Mutating a nanobody against a Paenibacillus MerR family regulator

The target is a MerR family transcriptional regulator from Paenibacillus, possibly a single domain of it: MSEFVTIDKLSTQIGLTSRTLRHWEAQGLFKSHREASSGWRIYDEHAILAIRITALLRKLDISIKDIGIVQFILRNPSLHKKNARSASFYN

The starting nanobody, numbered sequentially along its chain, is: EVQLVESGGGLVQAGGSLRLSCVASGIDSDLDRTAWYRQPPGNERDWVATIDDDELNYADSVKGRFTVSRDNAKNTLYLQMNSLEPEDTATYYCWDNDHKIWGQGTLVTVSS

Predicted starting complex, target first:
């Protein structure tokens, strides 16, 4: 339950615009919280990790849709185990 | 270069309504991330409401009474204040988060 980071600080730290981060969130790639005293977006460690993974996958030209599938699987390990067994037979 | 100018403040009786405006000039983009704050006499500046893209958020003390909105065609933010109470007396400021700039403020006085 460590730290929350504002969108402005995170944008500076990772070198992406706040507009990019807001766009990715609107596509469902991760979720932000709202600071109770200001209503502004803040991110916990799980969201920051998802953002960094998204940034890496985008550099590899992975589509937003496919990144969404990856993020969903990472959040649901039981689905990953099922999909891994099934996928071994088909690609 | 970027300026915010608030207007619409004044003296109003408790239970009344006021609409504040904040006109932005020198802006080269939409007003996507903006907020209203207020400073009661002799107190610190308190958050009132925030527009963050299409999401609107309000301080608990004003929920259901105040409505924030924007008109990007006019580069203007609005704060509709209904059911005003004497505790709403304050200087109201608009804030543009992308440019980190405050307006000059407009005084709202609510008499009992």
């Amino acid at each position: 339950m460590s730290e929350f980071v504002t969108i402005d600080k995170l944008s500076t730290q990772i070198g992406l615009t706040s507009r990019t981060l807001r766009h990715w969130e609107a596509q469902g790639l991760f979720k932000s919280h709202r600071e109770a005293s200001s209503g502004w977006r803040i991110y916990d460690e799980h969201a920051i990790l998802a953002i960094r993974i998204t940034a890496l996958l985008r550099k590899l030209d992975i589509s937003i849709k496919d990144i969404g599938i990856v993020q969903f699987i990472l959040r649901n390990p039981s689905l990953h185990k099922k999909n891994a067994r099934s996928a071994s037979f088909y690609n | 270069e970027v300026q915010l100018v608030e207007s619409g403040g004044g003296l109003v009786q408790a239970g009344g309504s006021l609409r504040l405006s904040c006109v932005a000039s020198g802006i080269d983009s939409d007003l996507d991330r903006t907020a209203w704050y207020r400073q009661p006499p002799g107190n610190e500046r308190d958050w009132v409401a925030t527009i963050d893209d299409d999401e609107l958020n309000y301080a608990d003390s004003v929920k259901g009474r105040f409505t924030v909105s924007r008109d990007n065609a006019k580069n203007t933010l609005y704060l509709q204040m209904n059911s005003l109470e004497p505790e709403d007396t304050a200087t109201y400021y608009c804030w543009d988060n992308d440019h980190k700039i405050w307006g000059q403020g407009t005084l709202v006085t609510v008499s009992s």

All structures and changes in binding described here are predictions, not measurements.

The first mutant combines T34->D in CDR1 with N97->H in CDR3, and is predicted to boost binding. H97 keeps the asparagine's hydrogen bond to target D8 and its packing against target W40, while binder position 34 only grazes W40 before and after. These contacts do not explain the gain or show which mutation supplies it. This becomes the working design.

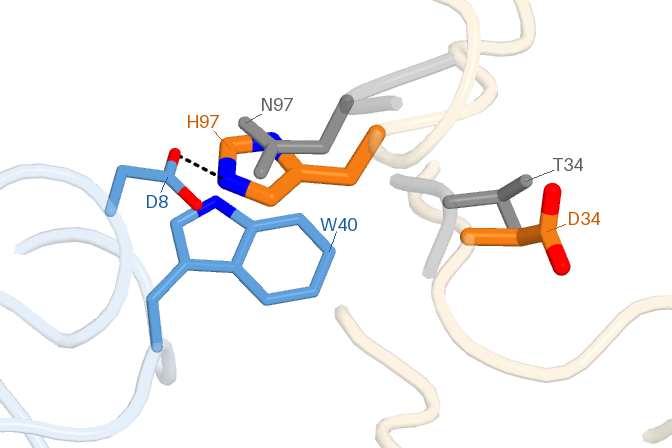
T34->D and N97->H beside target D8 and W40, with old side chains in gray, new ones in orange and target residues in blue. Here and below, any dashes link polar atoms that lie close in one sampled model; a bond that most other predictions lack is treated as absent in the text.

D52->E in CDR2 is predicted to be neutral. The longer acid still lies against target W40 and pairs with target R41, and now reaches target R22. Binder K100 meanwhile loses its salt bridge to target D8, perhaps offsetting the added packing. The working design is unchanged.

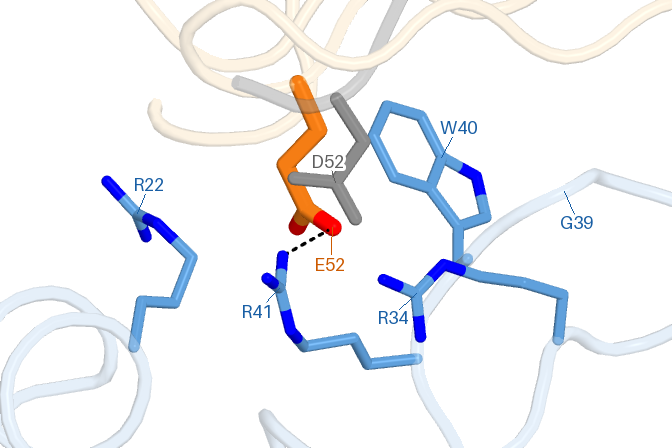
D52->E with target R22, R34, G39, W40 and R41.

With N57->V in CDR2, predicted affinity rises. Valine retains the contact with target G39 and adds one with target R34, which binder D52 now also touches. A compact nonpolar group probably suits the hydrocarbon stretch of that arginine. V57 joins the working design.

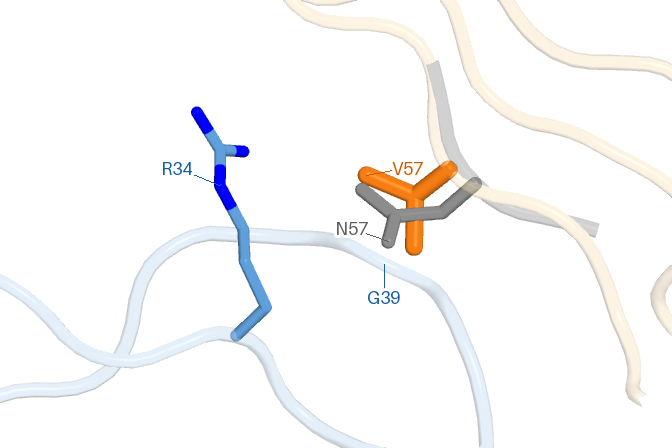
N57->V with target R34 and G39.

D32->G in CDR1 together with D98->E in CDR3 is predicted to be strongly deleterious. Binder D32 forms salt bridges with target R19 and R22 in the working design, whereas D98 has no consistent partner. The mutant cannot be placed reliably on the target, so its contacts are unknown, though glycine may loosen CDR1 besides removing a charge. Both mutations are dropped.

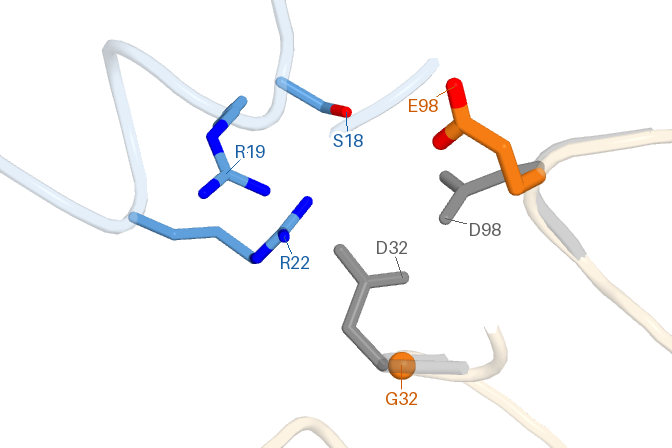
D32->G and D98->E, laid onto the earlier design's pose, with target S18, R19 and R22.

Pairing D34->F in CDR1 with T50->S in CDR2 is predicted to diminish binding sharply. Serine still touches target W40 but lacks the threonine's hydrogen bond to the target S38 backbone and its packing against G39. Phenylalanine, for all its bulk, only skims W40. Binder D32 and R33 also lose contacts with target R22, and binder D98 comes near the like-charged target D8. New links from binder E55 to target R41 and binder H97 to W40 apparently cannot compensate, and the pair is discarded.

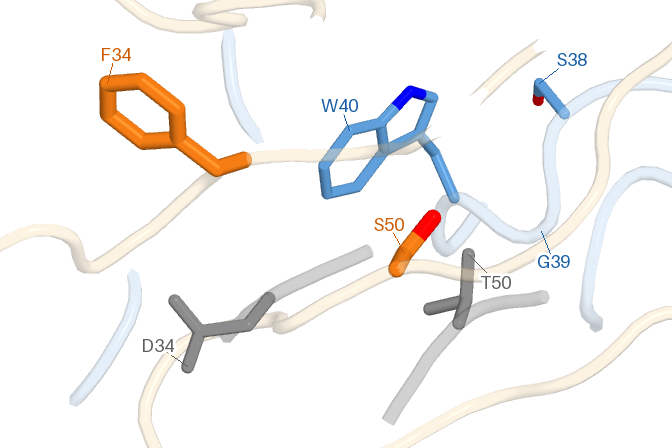
D34->F and T50->S with target S38, G39 and W40.

D52->E returns alongside H97->Q in CDR3, and the combination is predicted to be beneficial. E52 holds the salt bridges to target R34 and R41 and extends its packing to target R22. Q97 preserves the hydrogen bond to target D8 and the contact with W40, and also packs against D8, while binder K100 loses its bridge to that residue. The earlier neutral result for D52->E points toward glutamine, but that test preceded V57, so the credit is uncertain. Both mutations enter the working design.

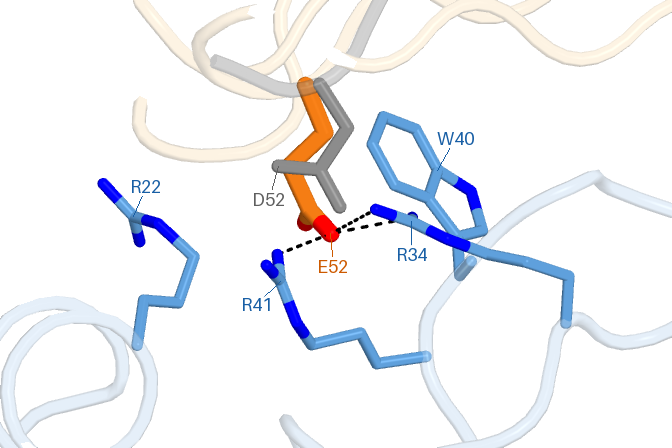
D52->E with target R22, R34, W40 and R41.

With D34->V in CDR1 and Q97->R in CDR3, predicted affinity falls steeply. The arginine looks well matched, forming a salt bridge with target D8 and a hydrogen bond with target T6, and valine remains marginal to target W40. Binder D32 does lose its bridge to target R22, which may reflect a shifted fit, but the contacts explain so large a loss poorly. Neither mutation is kept.

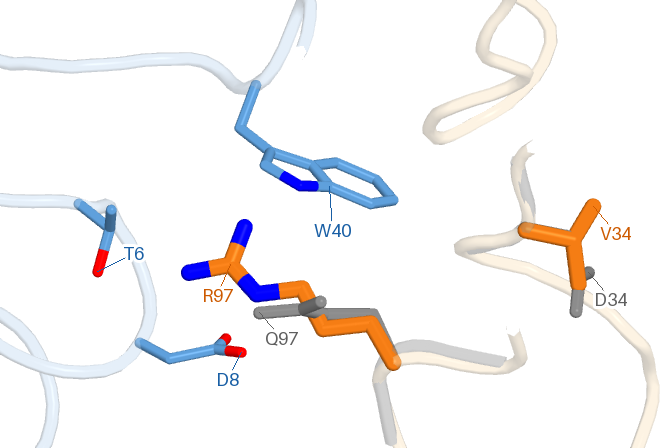
D34->V and Q97->R with target T6, D8 and W40, the old binder laid onto the new pose.

D53->N in CDR2 is predicted to be deleterious. The aspartate bridges target R22 and R41, whereas the similarly sized amide merely brushes R22. Binder E52 picks up a bridge to R22 but leaves target W40, and binder Q97 stops packing against target D8. This single swap suggests that the negative charge itself matters, and D53 stays.

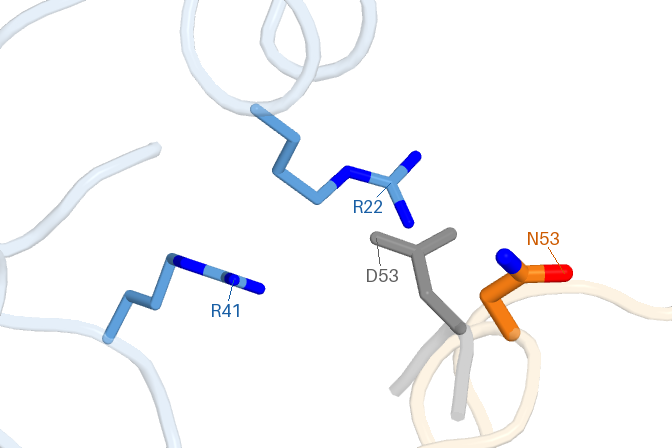
D53->N with target R22 and R41.

Next along CDR2, D54->E leaves predicted affinity about the same. Neither acid makes a lasting contact with the target, so the extra length probably has nothing to act on. The working design retains D54.

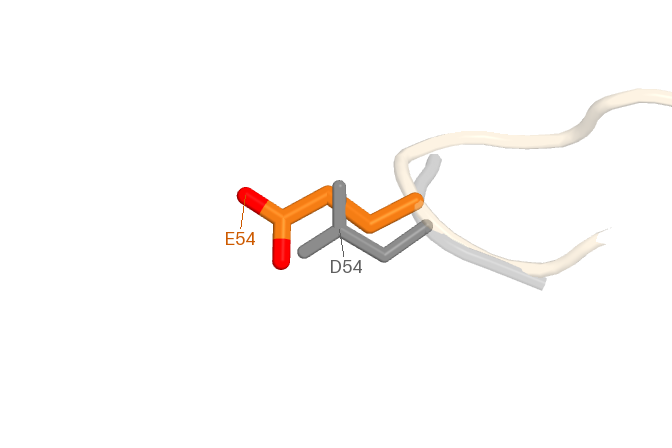
D54->E, with no target residue near enough to be drawn.

The CDR1 pair R33->E and A35->T is predicted to diminish binding greatly. In the working design, R33 bridges target D8, hydrogen-bonds to target S18 and lies against target R22 and W40, with binder A35 also touching W40. No dependable binding arrangement emerges for the mutant. Glutamate could repel D8 and threonine could crowd W40, but their effects cannot be separated. Both are rejected.

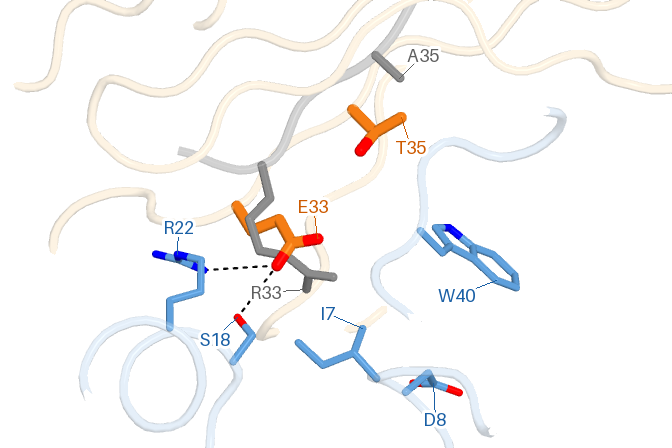
R33->E and A35->T with target I7, D8, S18, R22 and W40.

In CDR2, D53->S plus V57->P is predicted to be highly deleterious. Serine offers only a hydrogen bond to target R22 in place of salt bridges to R22 and R41. Proline touches target R34 and G39 as valine does, but may strain the backbone. Binder Q97 trades packing on target D8 for a hydrogen bond to target W40, and binder K100 regains its D8 bridge, evidently without making up the loss. The working design stands.

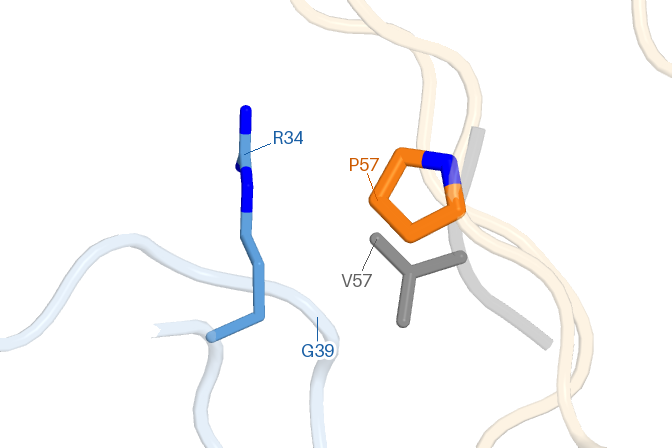
V57->P with target R34 and G39.

V57->K alone brings a large fall in predicted affinity. Lysine still rests against target R34 and G39, so no lost contact accounts for it. A likely cause is the positive charge placed beside the target arginine, and valine is retained.

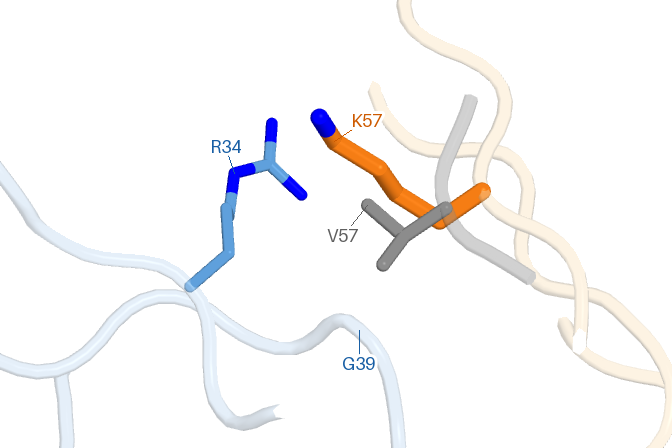
V57->K with target R34 and G39.

S29->G in CDR1 is predicted to be neutral. Neither residue engages the target steadily, which may be why this part of the loop tolerates losing a side chain. The mutation is not carried forward.

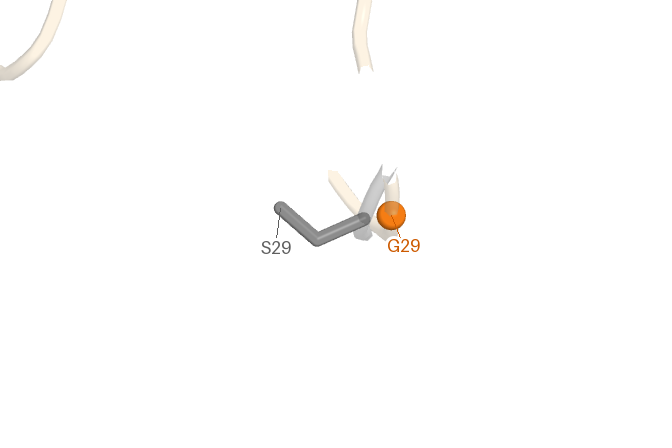
S29->G, with no target residue close enough to show.

E55->T in CDR2 with Q97->P in CDR3 is predicted to diminish binding. Threonine still touches target R34 but gives up the salt bridges to R34 and R41, and binder V57 slips off R34. Proline stays against target W40 but cannot donate a hydrogen bond to target D8. Either loss could outweigh the new contacts that binder R33 and D98 make with target S18. Both mutations are set aside.

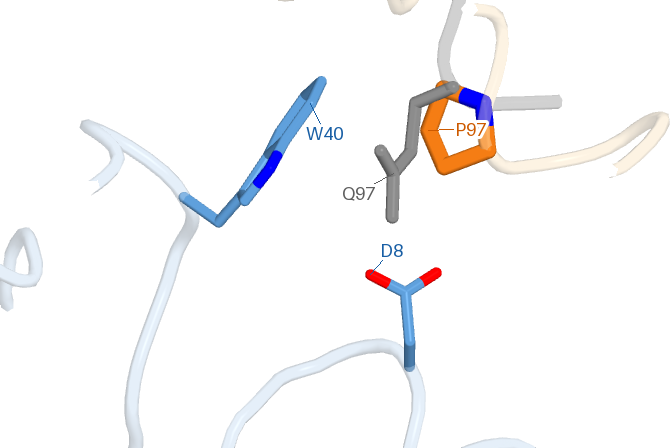
Q97->P with target D8 and W40.

When CDR1 takes D32->R and R33->N, predicted affinity falls sharply. Binder position 32 now presents a positive charge to target R19 instead of pairing with R19 and R22. N33 keeps only the contact with target W40, abandoning D8, S18 and R22. Binder Q97 also loses its hydrogen bond to D8 and binder A35 leaves W40, although K100 bridges D8 again. Repulsion and lost anchoring plausibly both contribute, and the mutant is dropped.

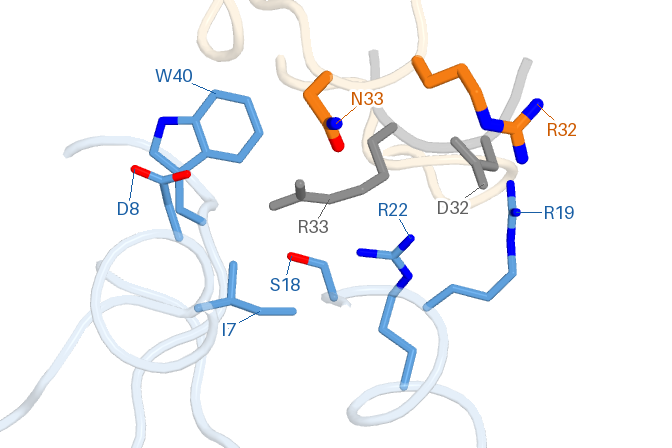
D32->R and R33->N with target I7, D8, S18, R19, R22 and W40.

D32->T with D34->N, also in CDR1, is predicted to be neutral. Threonine barely reaches target R19 and R22, and asparagine remains at the fringe of target W40. The salt bridges of binder D32 therefore seem dispensable, unless N34 compensates in some unseen way. The working design does not change.

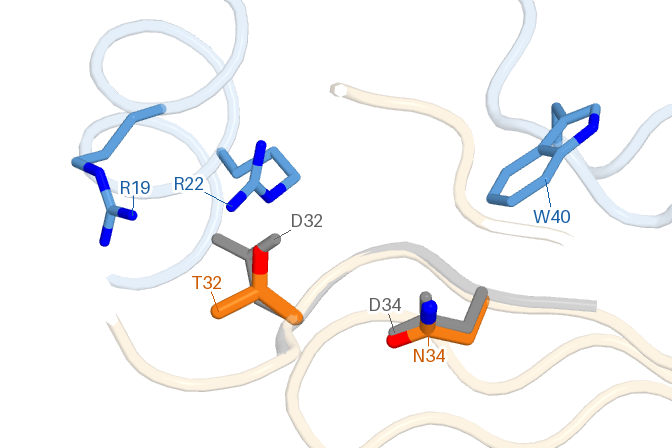
D32->T and D34->N with target R19, R22 and W40.

The best design overall carries T34->D, D52->E, N57->V and N97->Q, the last by way of histidine. It is predicted to bind far better than the starting nanobody, with moderate confidence in the modelled interface.

Its sequence is: EVQLVESGGGLVQAGGSLRLSCVASGIDSDLDRDAWYRQPPGNERDWVATIEDDELVYADSVKGRFTVSRDNAKNTLYLQMNSLEPEDTATYYCWDQDHKIWGQGTLVTVSS

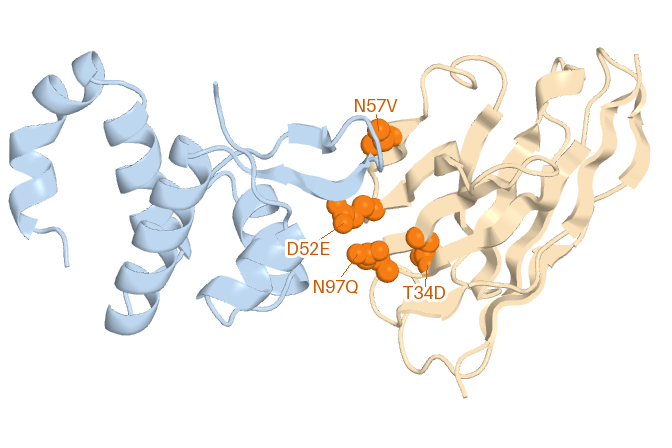
The whole final complex, with the target in pale blue, the binder in pale orange and side chains that differ from the start as orange spheres.

Against this target, the predictions favor an acidic CDR2, with binder E52, D53 and E55 facing target R22, R34 and R41. The case for charge is cleanest at position 53. Beside these acids, they favor a compact nonpolar valine at 57. Around target D8 and W40, they favor binder R33 and a neutral hydrogen-bond donor such as glutamine at 97, with a small A35 against W40. Binder T50 and the untested framework residue W47 hold the target loop at S38 and G39. Many of these preferences rest on paired mutations and remain tentative.

The predictions disfavor lysine at binder position 57 and removal of the acid at 53. Less directly, they argue against replacing R33, T50 or E55, and against proline at 57 or 97, arginine at 97, hydrophobic residues at 34, and glycine or arginine at 32. Position 32 does accept threonine alongside N34, and positions 29 and 54 appear indifferent to the small changes tried.